User: The target is the bacillithiol system redox-active protein YtxJ from Chitinophagia: MKWTPLQSMEQLNEIVTNSGTSTALLFKHSTRCSISTVALERLNKSSLSDRVPAYLLDLLSYREISNAIATRLQVPHESPQVLLIKNGECFYDESHLSITVEDIEKTLDKN

The starting binder is a nanobody: EVKLVESGGGLVQPGGSLRLSCAASGSTVRLSYAGWYRQTPGKQRDLVADINSYGRINYGDSVKGRFTISRDNTKNTVYLQMNSLKPEDTAVYYCYGEDYADVGYWGQGTQVTVSS

Where do they meet?

Reply: The modelled site spans the target's helical Ser34, Ile35 and Arg63, strand residues Glu94 and Ser95, and loop residues including Arg32, Pro76 to Ser79, and His96. All three binder CDRs take part, along with framework residues Tyr37 and Trp106. Numbering is sequential along each chain, with no antibody scheme. Every structure and outcome here is computed rather than measured.

User: Binder Asn52 hydrogen-bonds to target Glu78, while binder Asp102 forms a salt bridge with target Arg63. Would N52W with D102T be a gain or a loss for binding?

Reply: A large predicted loss, with no reliable binding pose. Added bulk and the missing charge are both plausible causes.

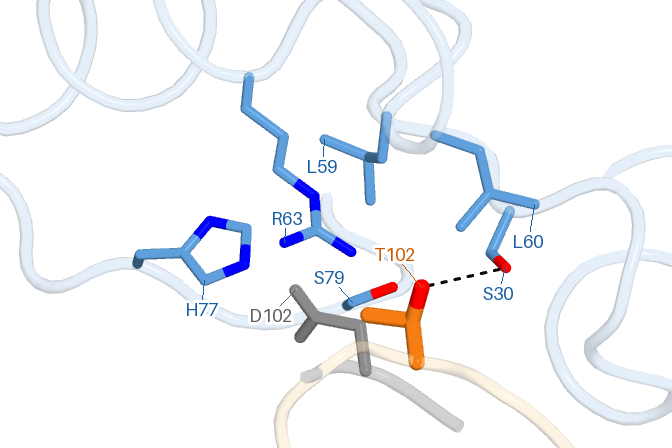
D102T near target Ser30, Arg63 and His77, with the old side chain gray, the new one orange and target residues blue. Only one of the repeated predictions is pictured each time, with dashes for its possible hydrogen bonds; a bond that most other predictions lack is treated as absent in the text.

User: In CDR2, Ser53 grazes target Glu78 and Tyr54 rests on target Pro76. How would you classify S53G with Y54D?

Reply: Affinity-reducing, as predicted. The pose is uncertain, but losing the ring against proline, or adding an acid near target Glu78, could be responsible.

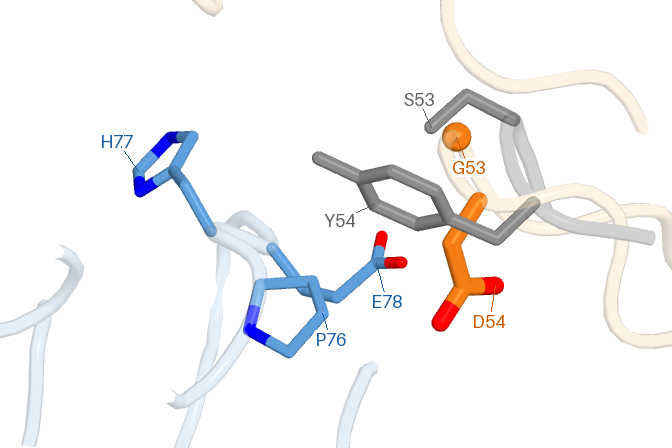
S53G and Y54D beside target Pro76, His77 and Glu78.

User: Besides pairing with target Arg63, binder Asp102 hydrogen-bonds to target His77. Would D102S alone compromise the hold?

Reply: Yes, a weaker hold is expected, and no dependable pose emerges. Serine is short and neutral, which suggests that the carboxylate matters.

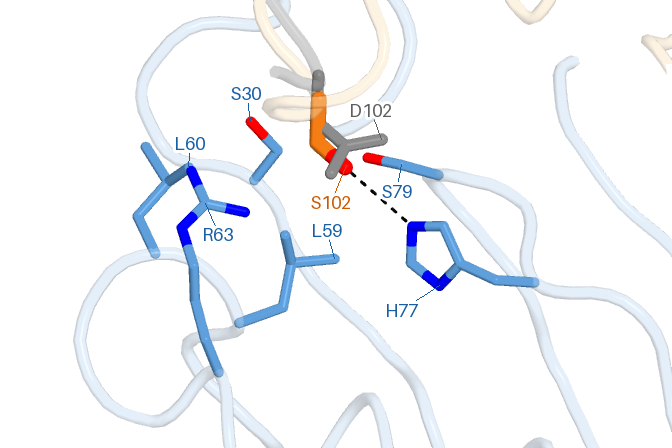
D102S among target Arg63, His77 and Ser79.

User: Binder Tyr33 lies against target His96. Is Y33D a gain or a loss alongside D102E, which lengthens the partner of target Arg63?

Reply: A large computed loss, and the binder cannot be placed with confidence. Keeping the charge at 102 is not enough here, though the missing ring at 33 may be to blame.

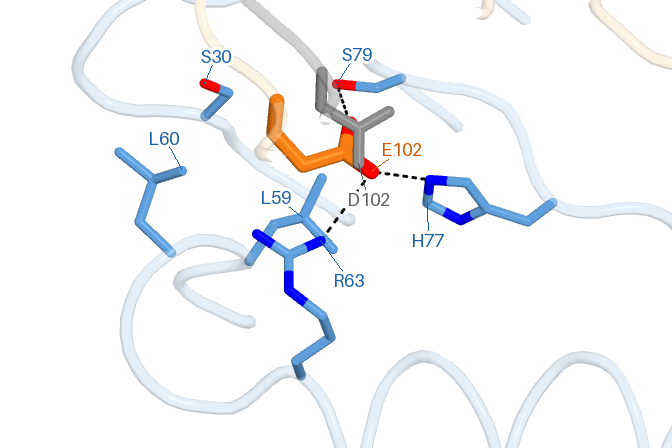
D102E near target Leu59, Arg63 and His77.

User: In CDR3, Glu98 touches and hydrogen-bonds to target His96. How does E98Q classify?

Reply: Affinity-enhancing in the predictions, so it replaces the start as the running best. Gln98 contacts target Cys33 and hydrogen-bonds to the backbone of target Ser79. An amide can donate hydrogen bonds and is cheaper to bury than a charge, which may suit this spot.

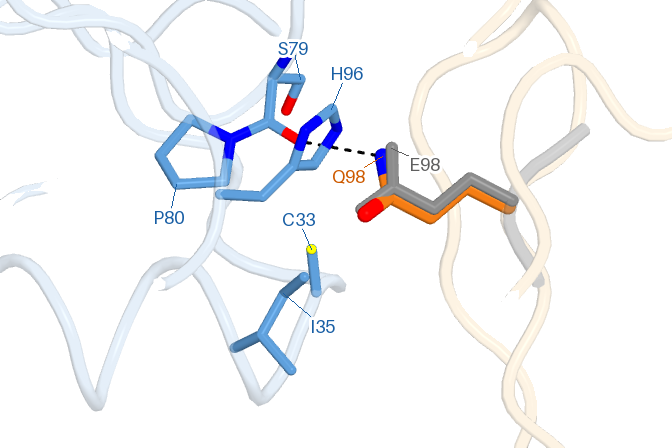
E98Q among target Cys33, Ser79 and His96.

User: Binder Val103 leans on target Arg32. Would V103Y loosen the hold?

Reply: Unlikely; the predicted hold stays about the same, and valine remains. Tyr103 reaches target Leu60 as well as Arg32, but the extra contact apparently adds little.

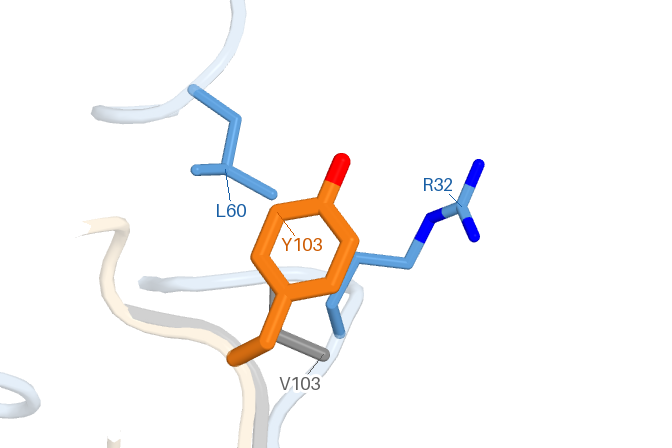
V103Y beside target Arg32 and Leu60.

User: Binder Gln98 meets target Cys33 and Ser79, and binder Val103 meets target Arg32. Is Q98E with V103A a gain or a loss?

Reply: A predicted loss. Glu98 returns to target His96 and Ala103 still touches Arg32, but binder Ala101 loses its backbone hydrogen bond to target Arg63. Undoing the helpful glutamine probably contributes.

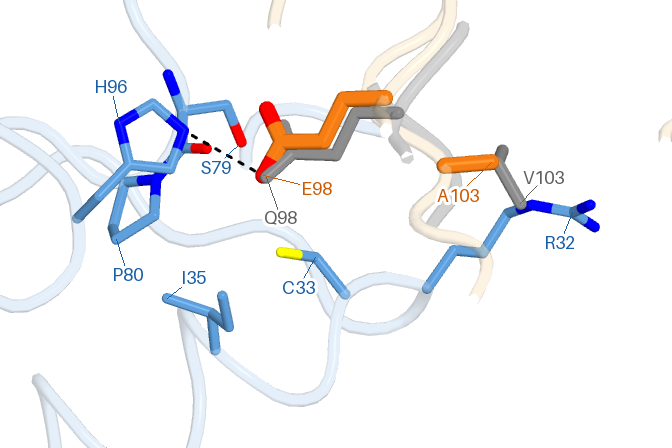
Q98E and V103A with target Arg32, Cys33, Ser79 and His96.

User: Classify Y54N with Q98K, replacing the binder's ring on target Pro76 and its amide at target Ser79.

Reply: Affinity-reducing, by prediction. Asn54 only brushes target Pro76 and Glu78, while Lys98 touches Ser79 without the backbone hydrogen bond. Either change could account for it.

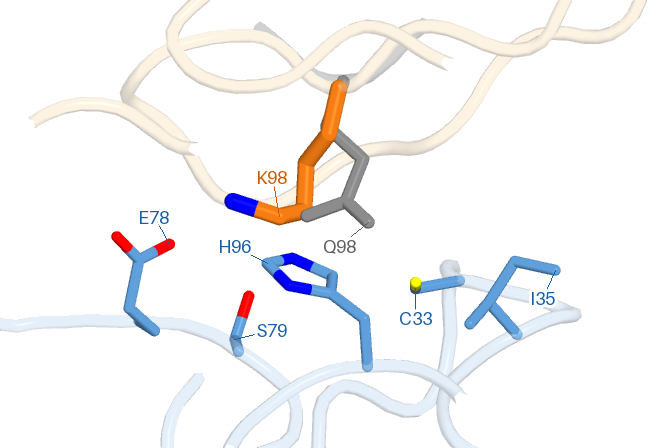
Q98K near target Cys33, Glu78 and Ser79.

User: Binder Tyr96 covers target Ile35, and binder Val103 sits against target Arg32. Would Y96V with V103D compromise the hold?

Reply: Yes, the modelled hold weakens, even though Asp103 gains a salt bridge with Arg32. Val96 still touches Ile35, but may cover it less well than a ring does.

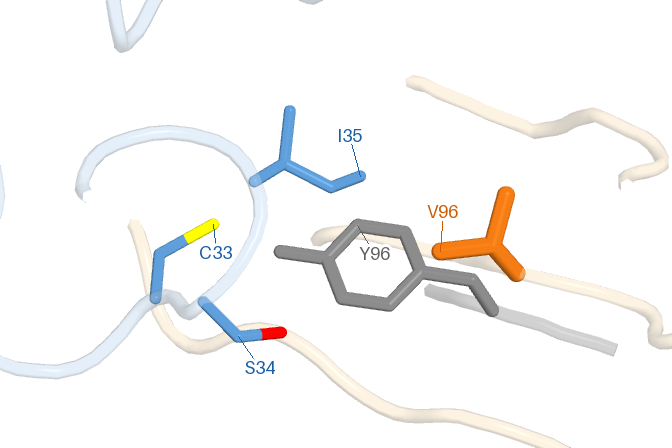
Y96V beside target Cys33, Ser34 and Ile35.

User: In CDR2, Asn58 hardly reaches target Ser98. Is N58R a gain or a loss together with V103T, next to target Arg32?

Reply: A predicted gain, and both mutations join the running best. Arg58 forms a salt bridge with target Glu94 and hydrogen-bonds to target Ser95 and His96, while binder Arg56 switches from Glu94 to target Glu78. Thr103 stays against Arg32. Giving each acid its own arginine is a plausible benefit, though neither mutation is tested alone.

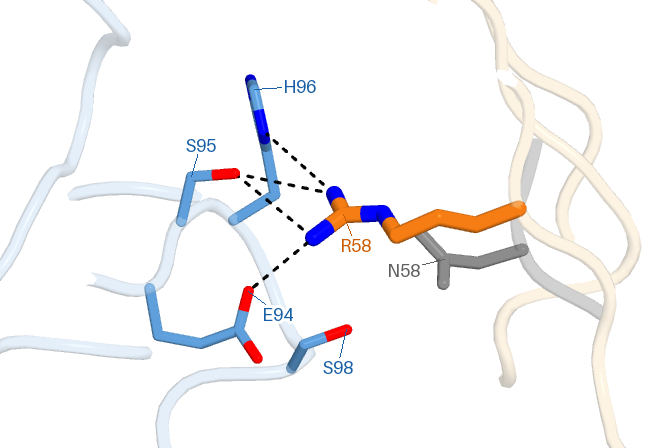
N58R with target Glu94, Ser95, His96 and Ser98.

User: How would you classify N52F with D102F, replacing the binder's polar partners for target Glu78 and Arg63?

Reply: Strongly affinity-reducing in the predictions, with no trustworthy pose. Phenylalanine offers neither a conventional hydrogen bond nor a charge, so it probably suits these charged neighbors poorly.

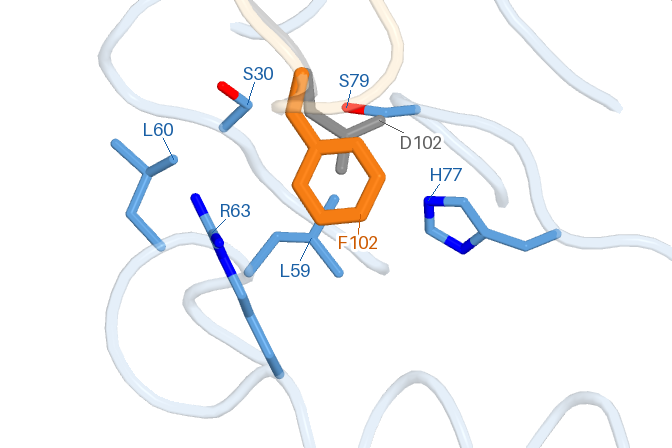
D102F among target Leu59, Arg63 and His77.

User: Binder Tyr96 contacts target Ile35, and binder Gln98 now hydrogen-bonds to target Ser79 and His96. Would Y96W with Q98A weaken the hold?

Reply: Yes, a severe weakening is expected. Trp96 touches target Ile35 and Leu97, but Ala98 makes no lasting contact and binder Trp106 comes off Ile35. Lost hydrogen bonds and crowding by the larger ring may both contribute.

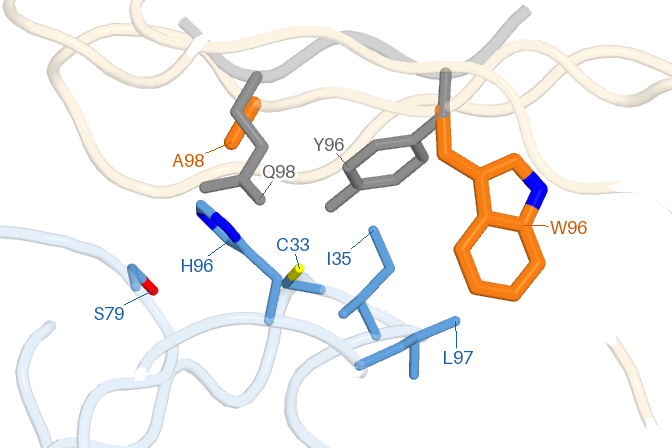
Y96W and Q98A near target Ile35, Ser79, His96 and Leu97.

User: Binder Arg58 engages target Glu94, Ser95 and His96, and binder Ala101 bonds through its backbone to target Arg63. Is R58K with A101E a gain or a loss?

Reply: Neither, as computed, so the running best stands. Lys58 keeps the Glu94 salt bridge and a Ser95 hydrogen bond, suggesting that either positive residue can serve. Glu101 makes the same backbone bond without adding a salt bridge.

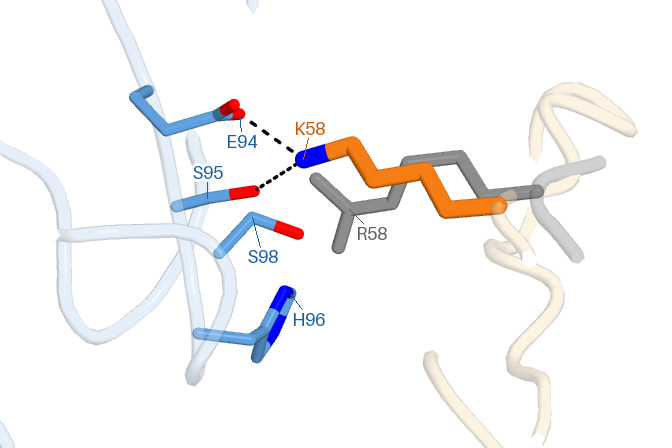
R58K beside target Glu94, Ser95 and Ser98.

User: In CDR1, Thr28 has no stable target contact, while in CDR3, Tyr96 rests on target Ile35. Classify T28D with Y96F.

Reply: Predicted to be affinity-enhancing, and both are carried forward. Phe96 contacts target Cys33 as well as Ile35, so a ring without a hydroxyl may better suit this nonpolar patch. Asp28 makes no stable contact either, but its share cannot be separated.

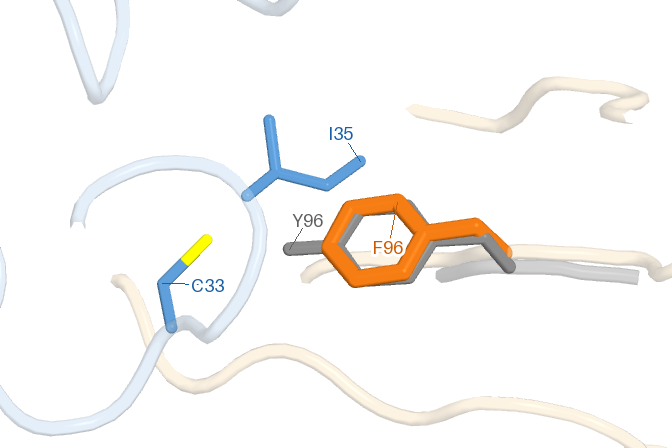
Y96F beside target Cys33 and Ile35.

User: Binder Tyr33 still lies against target His96. Would Y33F compromise the hold?

Reply: Yes, according to the prediction. Phe33 keeps the His96 contact, so the hydroxyl seems to matter in a way the contacts do not explain.

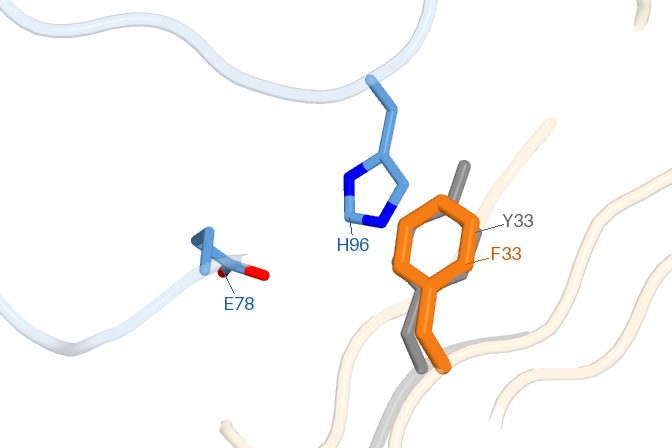
Y33F near target Glu78 and His96.

User: Binder Asp102 bonds to target Arg63 and His77, and binder Thr103 touches target Arg32. Is D102Y with T103Y a gain or a loss?

Reply: A large predicted loss. Tyr102 spreads over target Leu59, Leu60, Arg63, His77 and Ser79, but lacks the salt bridge and the His77 hydrogen bond. Tyr103 stays on Arg32 and is tolerated in an earlier variant, so position 102 is the likelier cause.

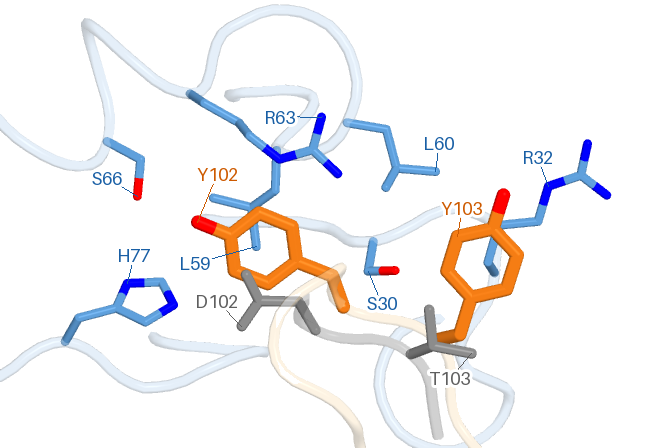
D102Y and T103Y with target Arg32, Leu60, Arg63 and His77.

User: Binder Arg58 holds target Glu94 and Ser95, and binder Phe96 covers target Cys33 and Ile35. How does R58S with F96T classify?

Reply: Sharply affinity-reducing, as modelled. Ser58 bonds only to target Ser98, Thr96 keeps only Ile35, and binder Arg56 loses its salt bridge to target Glu78. The smaller side chains probably give up both charge pairing and nonpolar coverage.

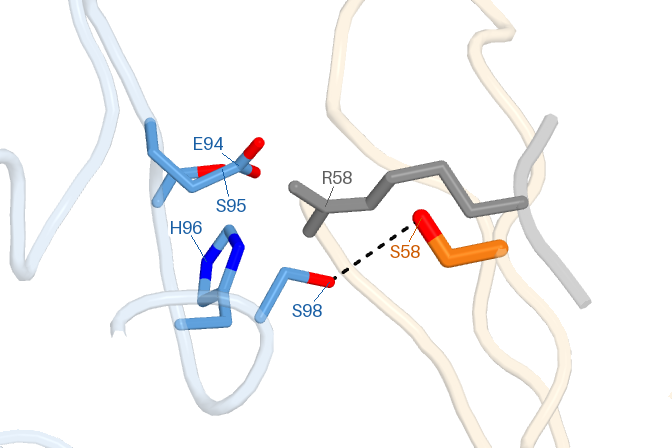
R58S near target Glu94, Ser95 and Ser98.

User: Which design comes out best overall?

Reply: The one carrying T28D, N58R, Y96F, E98Q and V103T. It has a confidently modelled interface and is predicted to bind far better than the start.

Its sequence is: EVKLVESGGGLVQPGGSLRLSCAASGSDVRLSYAGWYRQTPGKQRDLVADINSYGRIRYGDSVKGRFTISRDNTKNTVYLQMNSLKPEDTAVYYCFGQDYADTGYWGQGTQVTVSS

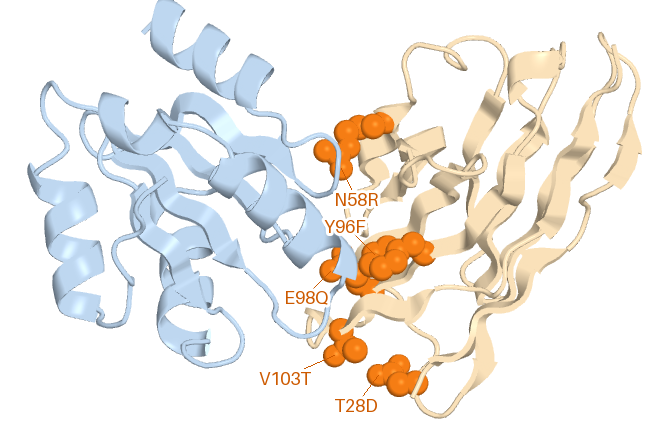
The whole final complex, with the target pale blue, the binder pale orange and side chains that differ from the start as orange spheres.

User: What does this target want from a binder?

Reply: In CDR3, the predictions favor aspartate at 102 for target Arg63 and His77, a neutral amide at 98 for target Ser79 and His96, and phenylalanine at 96 over target Cys33 and Ile35. In CDR2, they favor a long positive side chain at 58 facing target Glu94, with binder Arg56 pairing with target Glu78. They also favor keeping binder Tyr33, hydroxyl included, and perhaps Asn52 and Tyr54, which change only alongside other mutations. Binder position 103 appears more tolerant.

They disfavor replacing binder Asp102, putting a charge at 98 and, on evidence from paired mutations, shrinking the ring at 96. Extra contacts alone do not ensure better predicted binding, especially when they cost a well-matched polar interaction.